# Reading an Antibody Interface on a SnoaL-like Domain-Containing Protein

The target is a SnoaL-like domain-containing protein from a Verrucomicrobiota bacterium; the sequence shown may be one domain of it.

Target: MNEDAALSMLLRNLKHDQVYAKRISLDCVTFDTEEKTNAYFQFALRENHTAKCGGDPDTSPIVDRYRVYRASGKIEWLNAVEDNWQPYNRSRIK

Starting antibody Fv (VH and VL, each numbered sequentially): VH: EVQLEESGPELVRPGTSVKISCKASGYDFVGHKIGWVKQRPGHGFEWIGDIDHDDGSTTNNEKFRGKAILTADTSSSTAYMQLSSLTSEDSAVYFCARKFPGRRGLAYWGQGTSVTVSS VL: DIVLTQAAFSNPVTLGASASISCRSSKSLSRSNGYTQLYWYLQKPGQSPQLLIYQASKLYSGAPDRFSGSGSGTDFTLRISRVEAEDVGVYYCAQTFEDSSTFGGGTKLEIK

A model of the two together, with the target as the first chain:
């Protein structure tokens, strides 16, 4: 799959599973492509601090990082506490 | 593949209304929006508004208040724009485009719907 | 409203040469947080617009890598290395700085 398909798949899962519903609107998040490999795309989600979205206009904190695998469509989430990549599981992502 | 298919060209009289459709396919609509843009020769592009076809919520350009009404039918994956009280100023090509909420721009556009308002 | 100003025509360029297209904003589009919500689109004759650049400098994955974007604040530039015949069209900058979208008037690429 290409980068756009990977982004759309990630967005679908995050919205459908309401991963950030109690934390931040996805309209207030940017999806930055950090890495493209033959195996996966790696995305960083960051808060986009604007007048509408609120927050400190001088910062854009990381929300989470994801990998979407090009062949399988598998999604991995970076557990920043454990410093490892884990299968996407909405119950783990806070 | 992502596709946005707009309804065909419209030749209409002043003072009438027209409803343009934009059928989306090739992607999951969850989280995406449909944006509408007007293009006239010499005026470039003007943003009209966006609609979330999941819940029907809209963000609208104030310049088009009372002119353009955005709706969506989630079951058919189709967004609509109704233009009312048509004048020659409404003669334009109208595009729909898929809007990703992460501010990555408008990568996918419909083919455009030509509206001609003729007396 | 934020006004984006573009010259109506580029400087003429020969095939294979580089071209630059400028966009000037009436208000700074740079934020302290590093995001600049400026975009570049190409509309070829008779076609729908196609996205080239987002966030001022990030190449859209569907765009040729000979396109690049630069600039900050009020001054932005689209650069085309090795101009090809298929690059003929009108180039628009666009912005979503305050959640309202506006477009520049467009710059027609001229080939010598």
């Amino acid at each position: 799959m290409n980068e756009d398909a990977a982004l759309s798949m990630l967005l679908r899962n995050l919205k459908h599973d309401q991963v950030y519903a109690k934390r931040i609107s996805l309209d207030c998040v940017t999806f930055d492509t950090e890495e493209k490999t033959n195996a996966y795309f790696q995305f960083a989600l960051r808060e986009n601090h604007t007048a509408k979205c609120g927050g400190d206009p001088d910062t854009s904190p990381i929300v989470d990082r994801y990998r979407v695998y090009r062949a399988s469509g598998k999604i991995e989430w970076l557990n920043a506490v454990e410093d490892n990549w884990q299968p996407y599981n909405r119950s783990r992502i806070k | 593949e992502v596709q946005l298919e707009e309804s065909g060209p419209e030749l209409v009289r002043p003072g009438t209304s027209v409803k343009i459709s934009c059928k989306a396919s090739g992607y999951d609509f969850v989280g995406h929006k449909i944006g509408w843009v007007k293009q006239r020769p010499g005026h470039g592009f003007e943003w009209i508004g966006d609609i979330d076809h999941d819940d029907g919520s809209t963000t609208n350009n104030e310049k088009f208040r009372g002119k353009a009404i955005l709706t969506a039918d989630t079951s058919s994956s189709t967004a609509y724009m109704q233009l009312s009280s048509l004048t020659s100023e409404d003669s334009a090509v109208y595009f729909c485009a898929r809007k990703f909420p992460g501010r990555r721009g408008l990568a996918y556009w419909g083919q455009g719907t030509s509206v001609t308002v003729s007396s | 409203d934020i006004v984006l100003t573009q010259a109506a025509f580029s400087n003429p360029v020969t095939l294979g040469a580089s071209a630059s297209i400028s966009c000037r904003s009436s208000k700074s589009l740079s934020r302290s947080n590093g995001y600049t919500q400026l975009y570049w689109y190409l509309q070829k004759p008779g076609q729908s617009p196609q996205l080239l650049i987002y966030q001022a400098s990030k190449l859209y994955s569907g765009a040729p890598d000979r396109f690049s974007g630069s600039g900050s604040g009020t001054d932005f530039t689209l650069r085309i290395s090795r101009v090809e015949a298929e690059d003929v069209g009108v180039y628009y900058c666009a912005q979503t700085f305050e959640d309202s979208s506006t477009f520049g008037g467009g710059t027609k690429l001229e080939i010598k």

Every structure and every binding outcome below was computed by a prediction model; none was measured in a lab.

## VL at the target's strands

Trial 1 paired two VL changes, Y35R in CDR-L1 and S61K in CDR-L2. Carrying both, the binder was predicted to attach to the target much less firmly, so the starting design stayed the baseline. Tyr35 had hydrogen-bonded to target Thr30 and Asp32 and packed against Thr30, Arg46 and Ser60. Ser61 sat only near Glu3 and Lys36. The model gave no trustworthy pose for the variant, so its new contacts are unknown. One plausible problem is that Arg35 put positive charge near target Arg46.

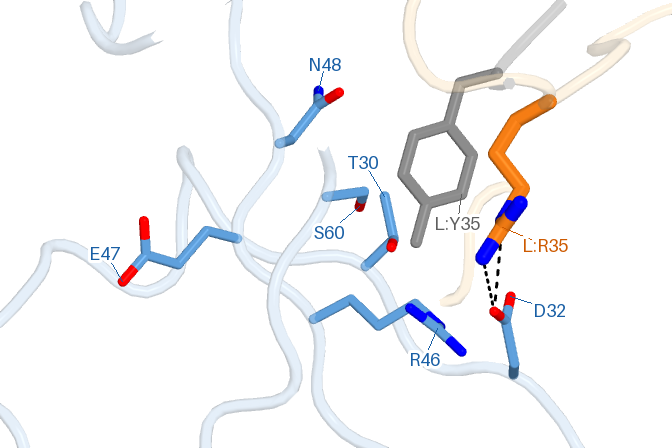
VL Y35R near target Thr30, Asp32 and Arg46, with the old side chain in gray, the new one in orange and the target's residues in blue. In every panel, a dashed line is a polar contact in that particular model; the text counts only contacts that most of the models share.

## VH across the helices

Trial 2 made two VH changes, D28E in CDR-H1 and P101K in CDR-H3. The D28E/P101K form was predicted to grip the target far less tightly, and the baseline was kept. Asp28 had formed a salt bridge with target Arg12, and Pro101 had packed against Leu11. Again no reliable pose emerged. Glutamate keeps the acid's charge, so the lysine, a charged residue placed against a greasy leucine, may be the likelier trouble, but the pair was never separated.

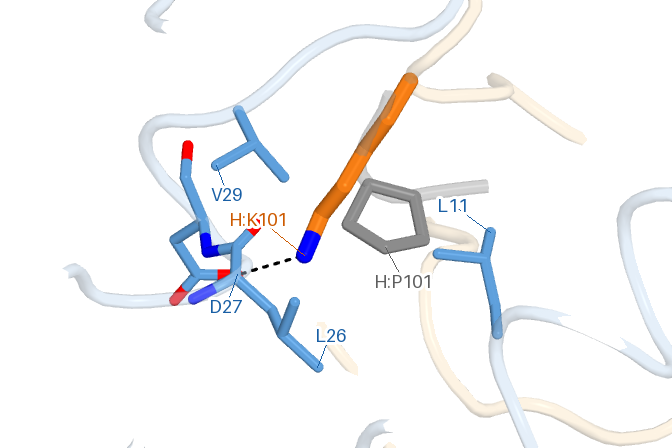
VH P101K near target Leu11, Leu26, Asp27 and Val29.

Trial 3 combined R104N in CDR-H3 of VH with S101K in CDR-L3 of VL. Our model suggested that the pair enhances recognition of the target, and both changes joined the baseline. Arg104 had bridged to target Glu3, packed on Leu7 and hydrogen-bonded to Thr33 and the backbone of Phe31. Asn104 merely came near Asn48. Neighboring VH Arg103 now made the salt bridge to Glu3 and the hydrogen bond to Thr33, so the positive charge there was probably not missed. VL position 101 had no steady contact before or after, and its share in the gain is unclear.

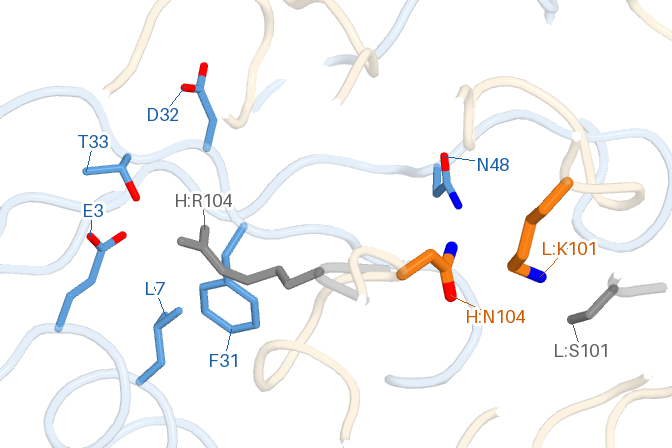
VH R104N and VL S101K, with target Glu3, Leu7, Phe31, Thr33 and Asn48.

## CDR-L1 and the Asp58–Ser60 loop

Trial 4 changed VL at two places, N33A in CDR-L1 and Y54G in the framework beside CDR-L2. The predicted consequence was much weakened binding, and neither change was kept. Asn33 had hydrogen-bonded to the backbone of target Ser60, while Ala33 only sat near Asp58 and Ser60. Tyr54 had hydrogen-bonded to Glu3 and Lys36, and Gly54 touched nothing steadily. Both replacements lack a polar side chain, which probably explains the lost hydrogen bonds.

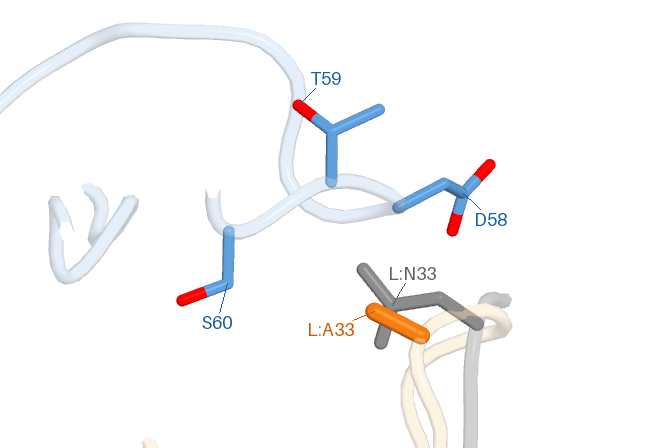
VL N33A near target Asp58, Thr59 and Ser60, with the old binder laid onto the new pose.

Trial 5 joined G31I in CDR-H1 of VH to S32T in CDR-L1 of VL. The interaction made by this variant was predicted to gain strength over the running best, and both changes were carried forward. Gly31 had only come near target Leu11, whereas Ile31 packed on Arg12. Thr32 kept serine's hydrogen bonds with Asp58, to its backbone, and also packed against it. Larger side chains probably added contact at both places, though the trial can't say which mattered more.

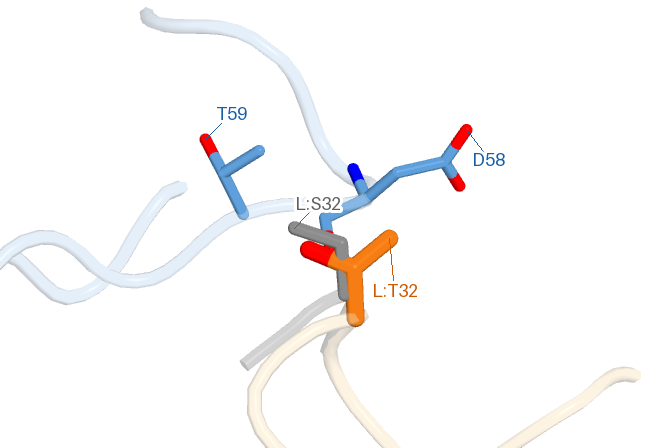
VL S32T near target Asp58 and Thr59.

## VL position 35 over Thr30, Asp32 and Arg46

Trial 6 brought together Y35P in CDR-L1 and E98D in CDR-L3, both in VL. Carrying them, the binder was predicted to attach to the target less firmly, and the baseline held. In it, Tyr35 hydrogen-bonded to target Thr30 and packed on Thr30, Asp32 and Arg46; Pro35 packed on Thr30 alone. Asp98 did gain packing on Thr50 and a hydrogen bond to the backbone of Ala51. That apparently did not make up for proline's smaller, nonpolar surface.

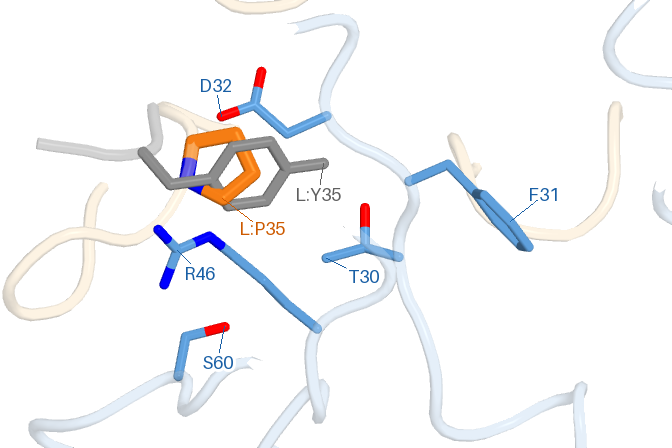
VL Y35P near target Thr30, Asp32 and Arg46.

Trial 7 tried Y35P again, now with K58N in CDR-L2 of VL. This form of the binder was predicted to grip the target less tightly, and it was set aside. Pro35 once more kept only the packing on Thr30. Lys58 had hydrogen-bonded to the backbone of target Thr33 and packed on that residue, but Asn58 made no steady contact. Asparagine is shorter than lysine and may simply fall short.

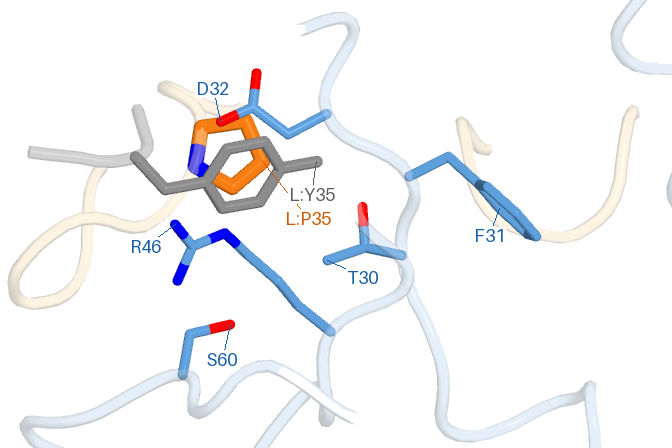
VL Y35P, from the pairing with K58N, near target Thr30, Asp32 and Arg46.

Trial 8 coupled N104S in CDR-H3 of VH with Y35N in CDR-L1 of VL. Our model suggested that the pair hinders recognition of the target, so the baseline did not move. Ser104 lost even the loose approach to target Asn48. Asn35 hydrogen-bonded to Asp32 and packed on it, but gave up Thr30 and Arg46. A polar group alone seems not to replace tyrosine's broad ring.

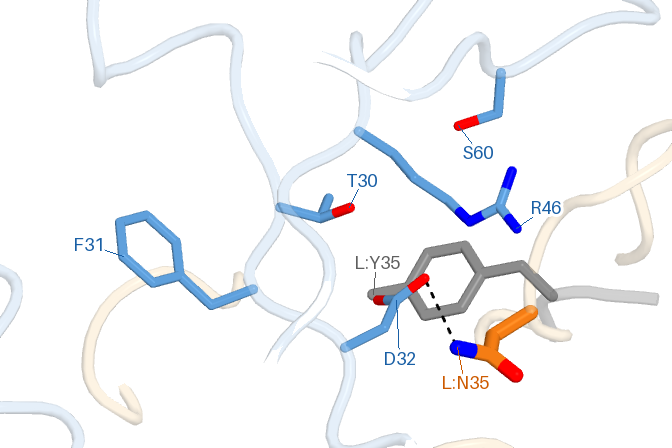
VL Y35N near target Thr30, Asp32 and Arg46.

## CDR-H3 and the light-chain flank

Trial 9 put G102R in CDR-H3 of VH alongside Y54T in the VL framework. The predicted consequence was much weakened binding, and both changes were dropped. Gly102 had used its backbone to hydrogen-bond with target Thr30 and with the backbone of Phe31. Arg102 instead hydrogen-bonded to the backbone of Asp27, packed on Thr30 and lay near Lys52, a like charge. Thr54 lost tyrosine's contacts with Glu3 and Lys36, probably because it is much smaller.

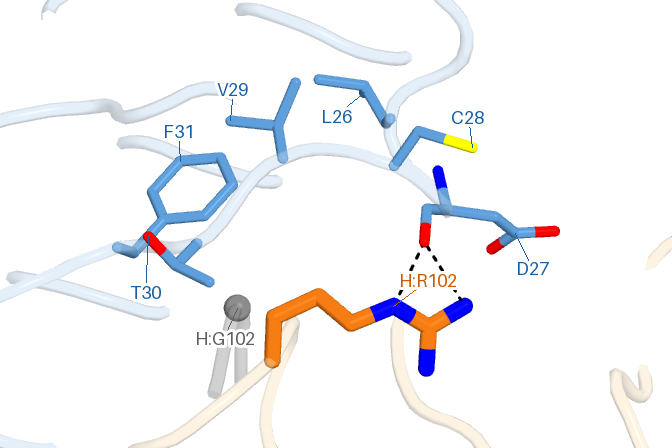
VH G102R near target Asp27, Thr30 and Phe31.

Trial 10 made two conservative VL changes, L59I in CDR-L2 and E98D in CDR-L3. The interaction made by this variant was predicted to lose strength against the running best, which remained in place. Ile59 kept leucine's backbone hydrogen bond to target Lys36, and residue 98 still only approached Thr50. Elsewhere, VH Tyr108 lost its hydrogen bond and packing with Asp4. The contacts do not show how the two changes would cause that.

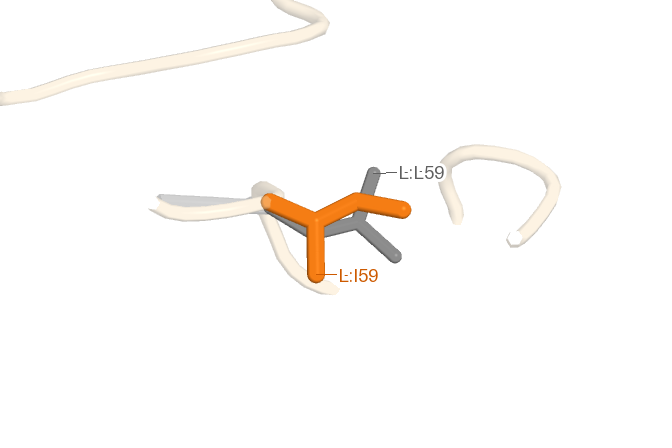
VL L59I, with no target residue close enough to be drawn.

Trial 11 altered VL twice, T32I in CDR-L1 and D99W in CDR-L3. Carrying both, the binder was predicted to attach to the target much less firmly, and the baseline stood. Ile32 kept the backbone pairing and packing with target Asp58 but lost threonine's side-chain hydrogen bond. Asp99 had hydrogen-bonded to Thr50 and the backbone of Lys52 and packed on both residues; Trp99 only packed on Lys52. Tryptophan also lacks the negative charge that suits a nearby lysine.

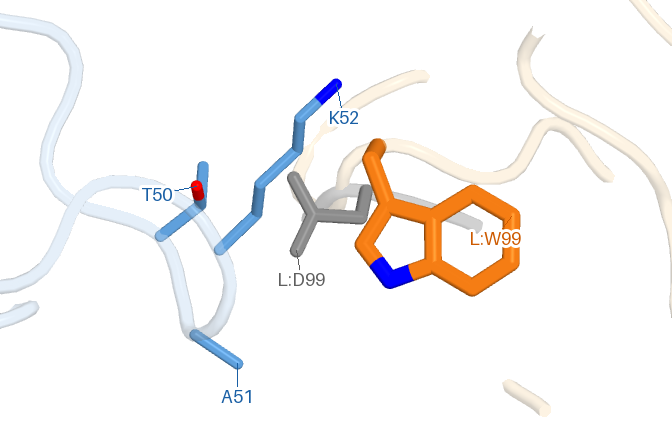
VL D99W near target Thr50, Ala51 and Lys52.

## CDR-L1 and CDR-L2 side by side

Trial 12 introduced Y35F in CDR-L1 and Q55L in CDR-L2, both in VL. This form was predicted to grip the target less tightly, and the baseline was retained. Phe35 still packed on target Thr30, Asp32 and Arg46, and added Ser60, but lost the hydrogen bond to Thr30. Leu55 still packed on Asp32 but lost glutamine's hydrogen bonds to Asp32 and the backbone of Thr33. Shape was largely preserved, so the missing polar groups are the likely cost.

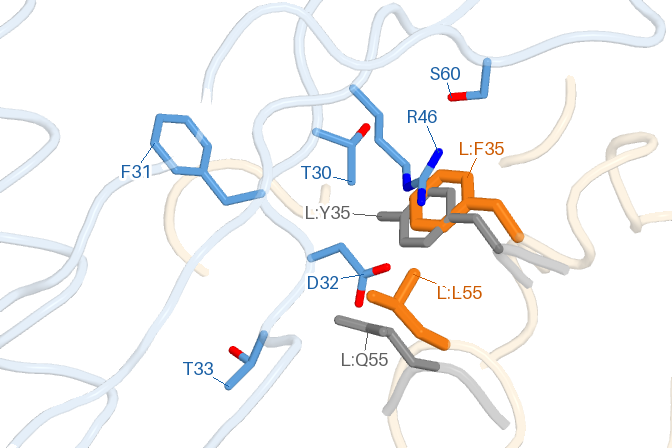
VL Y35F and Q55L near target Thr30, Asp32, Thr33 and Arg46.

Trial 13 set T32S in CDR-L1 beside E98D in CDR-L3, both in VL. Our model suggested that the pair strongly hinders recognition of the target, and it was not adopted. Ser32 kept the hydrogen bonds with target Asp58 but not the packing, as expected for a smaller side chain. Asp98, like Glu98, only came near Thr50. These modest differences do not account for so large a predicted drop.

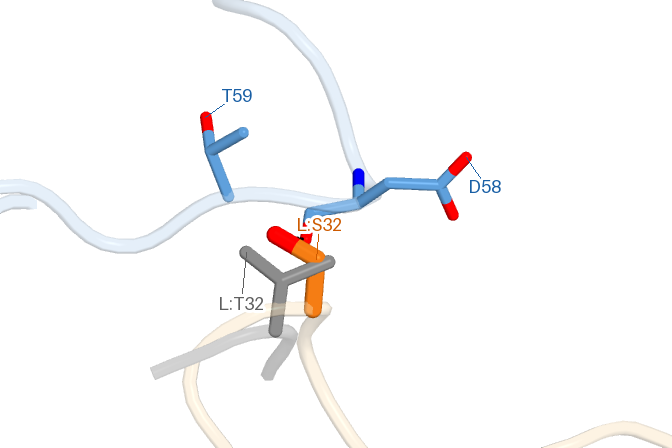
VL T32S near target Asp58 and Thr59.

Trial 14 replaced two VL tyrosines, with Y54P in the framework and Y60S in CDR-L2. The predicted consequence was much weakened binding, leaving the baseline as it was. Pro54 lost the hydrogen bonds to target Glu3 and Lys36 and the packing on Glu3. Tyr60 had only approached Asp4, and Ser60 made no steady contact. VL Gln55 also let go of Asp32 and Thr33. Proline's lack of a polar side chain fits the loss at position 54.

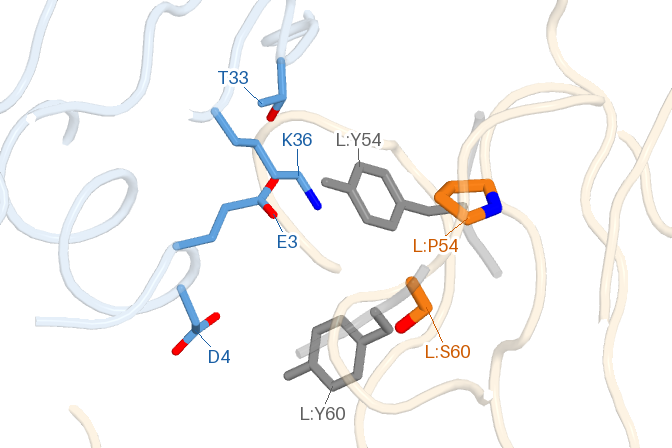
VL Y54P and Y60S near target Glu3, Asp4 and Lys36.

Trial 15 tested R31N in CDR-L1 with S61I in CDR-L2, both in VL. The interaction made by this variant was predicted to lose much of its strength against the running best, and neither change stayed. Arg31 had hydrogen-bonded to target Asn48 and to the backbones of His49 and Pro57, and packed on Asp58, Thr59 and Ser60. Asn31 kept packing on Asp58 and Thr59 and hydrogen-bonded to Ser60. Ile61 gained packing on Asn2 and Glu3. Asparagine's shorter reach probably cost the wider network.

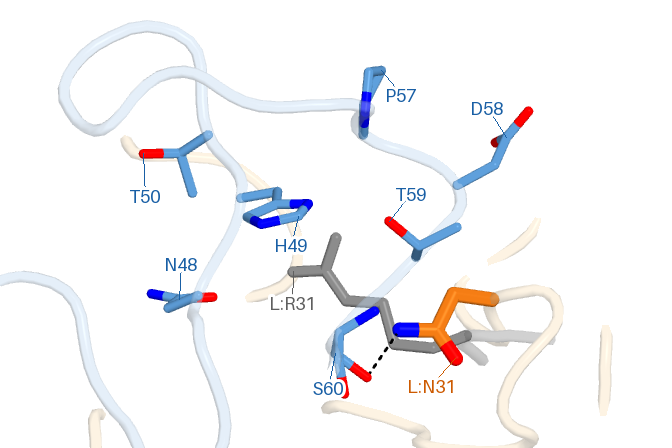
VL R31N near target Asn48, His49, Pro57, Asp58 and Ser60.

## CDR-H3 and CDR-L1 at the interface

Trial 16 returned to VH G102R in CDR-H3, this time with D99E in CDR-L3 of VL. Carrying both, the binder was predicted to attach to the target much less firmly, so the baseline was unchanged. No dependable pose was produced, and the fate of Gly102's backbone bonds and Asp99's contacts with target Thr50 and Lys52 is unknown. Glutamate keeps the negative charge, so charge alone would not explain a fault at position 99.

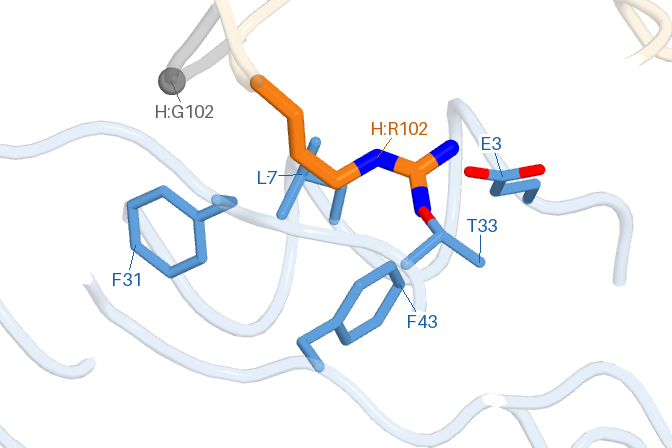
VH G102R, laid onto the earlier design's pose, near target Glu3, Leu7, Phe31 and Thr33.

Trial 17 placed G102K in CDR-H3 of VH with Y60F in CDR-L2 of VL. This form was predicted to grip the target far less tightly, and it was rejected. Lys102 formed a salt bridge with target Glu3, packed on Leu7 and hydrogen-bonded to Thr33. Meanwhile VH Arg103 lost its own bonds to Glu3, Thr33 and the backbone of Phe31, and Gly102's backbone bonds disappeared. The new positive charge seems to have displaced an existing one. Phe60 had no steady contact.

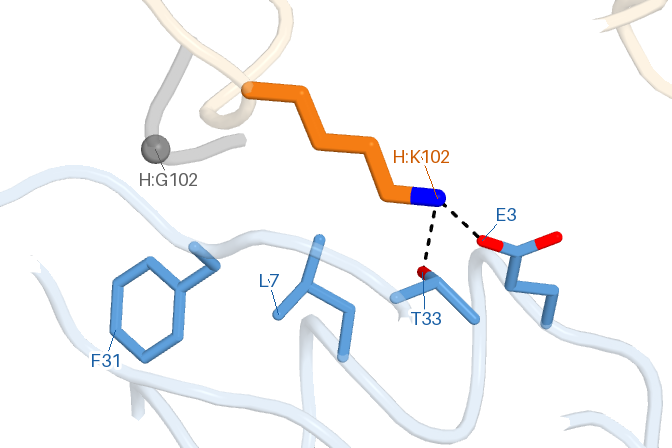
VH G102K near target Glu3, Leu7, Phe31 and Thr33, with the old binder laid onto the new pose.

Trial 18 changed two CDR-L1 positions of VL, R31N and Y35G. Our model suggested that the pair strongly hinders recognition of the target, and the baseline was kept. Asn31 packed only on target Asp58. Gly35, with no side chain, offered just a backbone hydrogen bond to Asp32. VH Arg98 also lost its salt bridge with Asp4. Losing two large side chains from one loop probably removed much of its hold.

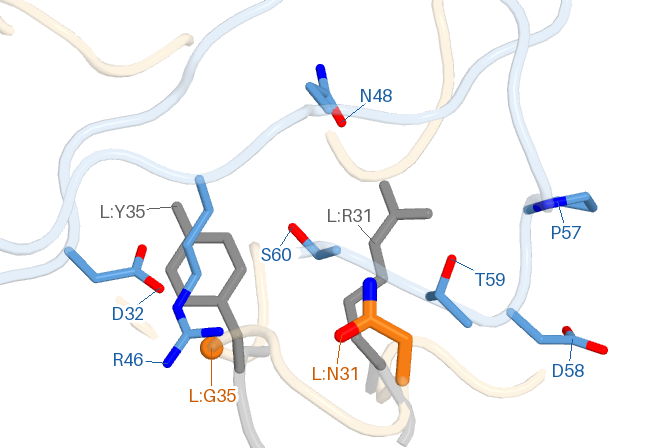
VL R31N and Y35G near target Asp32, Arg46, Asn48, Asp58 and Ser60.

## The resulting design

The best design was therefore the one reached in trial 5, carrying R104N and G31I in VH and S101K and S32T in VL. It was predicted to bind far better than the start, with moderate confidence in its interface.

Final antibody Fv (VH and VL): VH: EVQLEESGPELVRPGTSVKISCKASGYDFVIHKIGWVKQRPGHGFEWIGDIDHDDGSTTNNEKFRGKAILTADTSSSTAYMQLSSLTSEDSAVYFCARKFPGRNGLAYWGQGTSVTVSS VL: DIVLTQAAFSNPVTLGASASISCRSSKSLSRTNGYTQLYWYLQKPGQSPQLLIYQASKLYSGAPDRFSGSGSGTDFTLRISRVEAEDVGVYYCAQTFEDSKTFGGGTKLEIK

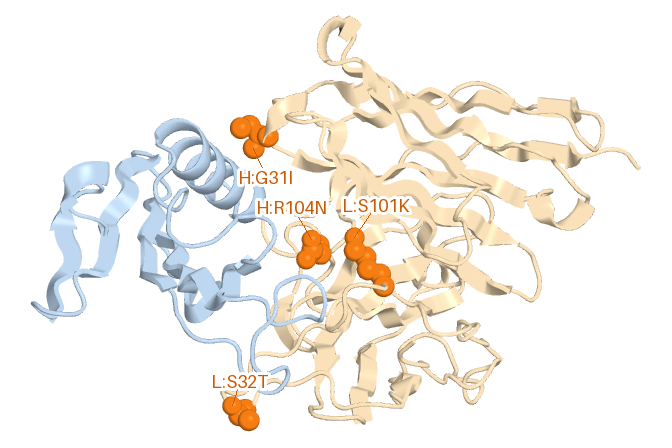
The whole final complex, with the target in pale blue, the binder in pale orange and the side chains that differ from the start as orange spheres.

## What this target wants from a binder

The predictions favor a light chain rich in polar contacts. At VL position 35 they favor tyrosine, which combines a broad ring with a hydrogen bond. Arginine, proline, asparagine, phenylalanine and glycine all fared worse there, though always beside a second change. Position 31 favors a long arginine reaching Asn48 to Ser60, and position 32 favors threonine, which both bonds to and packs on Asp58. Tyr54, Gln55 and Asp99 also look worth keeping for their hydrogen bonds, with the same caution about paired changes.

On the heavy chain, positive charge suits the target's acidic spots: Arg98 with Asp4, Arg103 with Glu3, and Lys33 with Asp27. One arginine at Glu3 appears to be enough, since position 104 could become asparagine in an improved design. Position 102 favors glycine, whose backbone meets Thr30 and Phe31; arginine and lysine there accompanied large predicted losses. Isoleucine at position 31 is a reasonable choice for packing on Arg12.

The predictions advise against trimming side chains that hydrogen-bond, swapping them for greasy ones, or adding charge where a neighbor already serves. Small changes deserve care too: E98D in VL appeared in three weaker variants, but never alone, so its own effect remains open.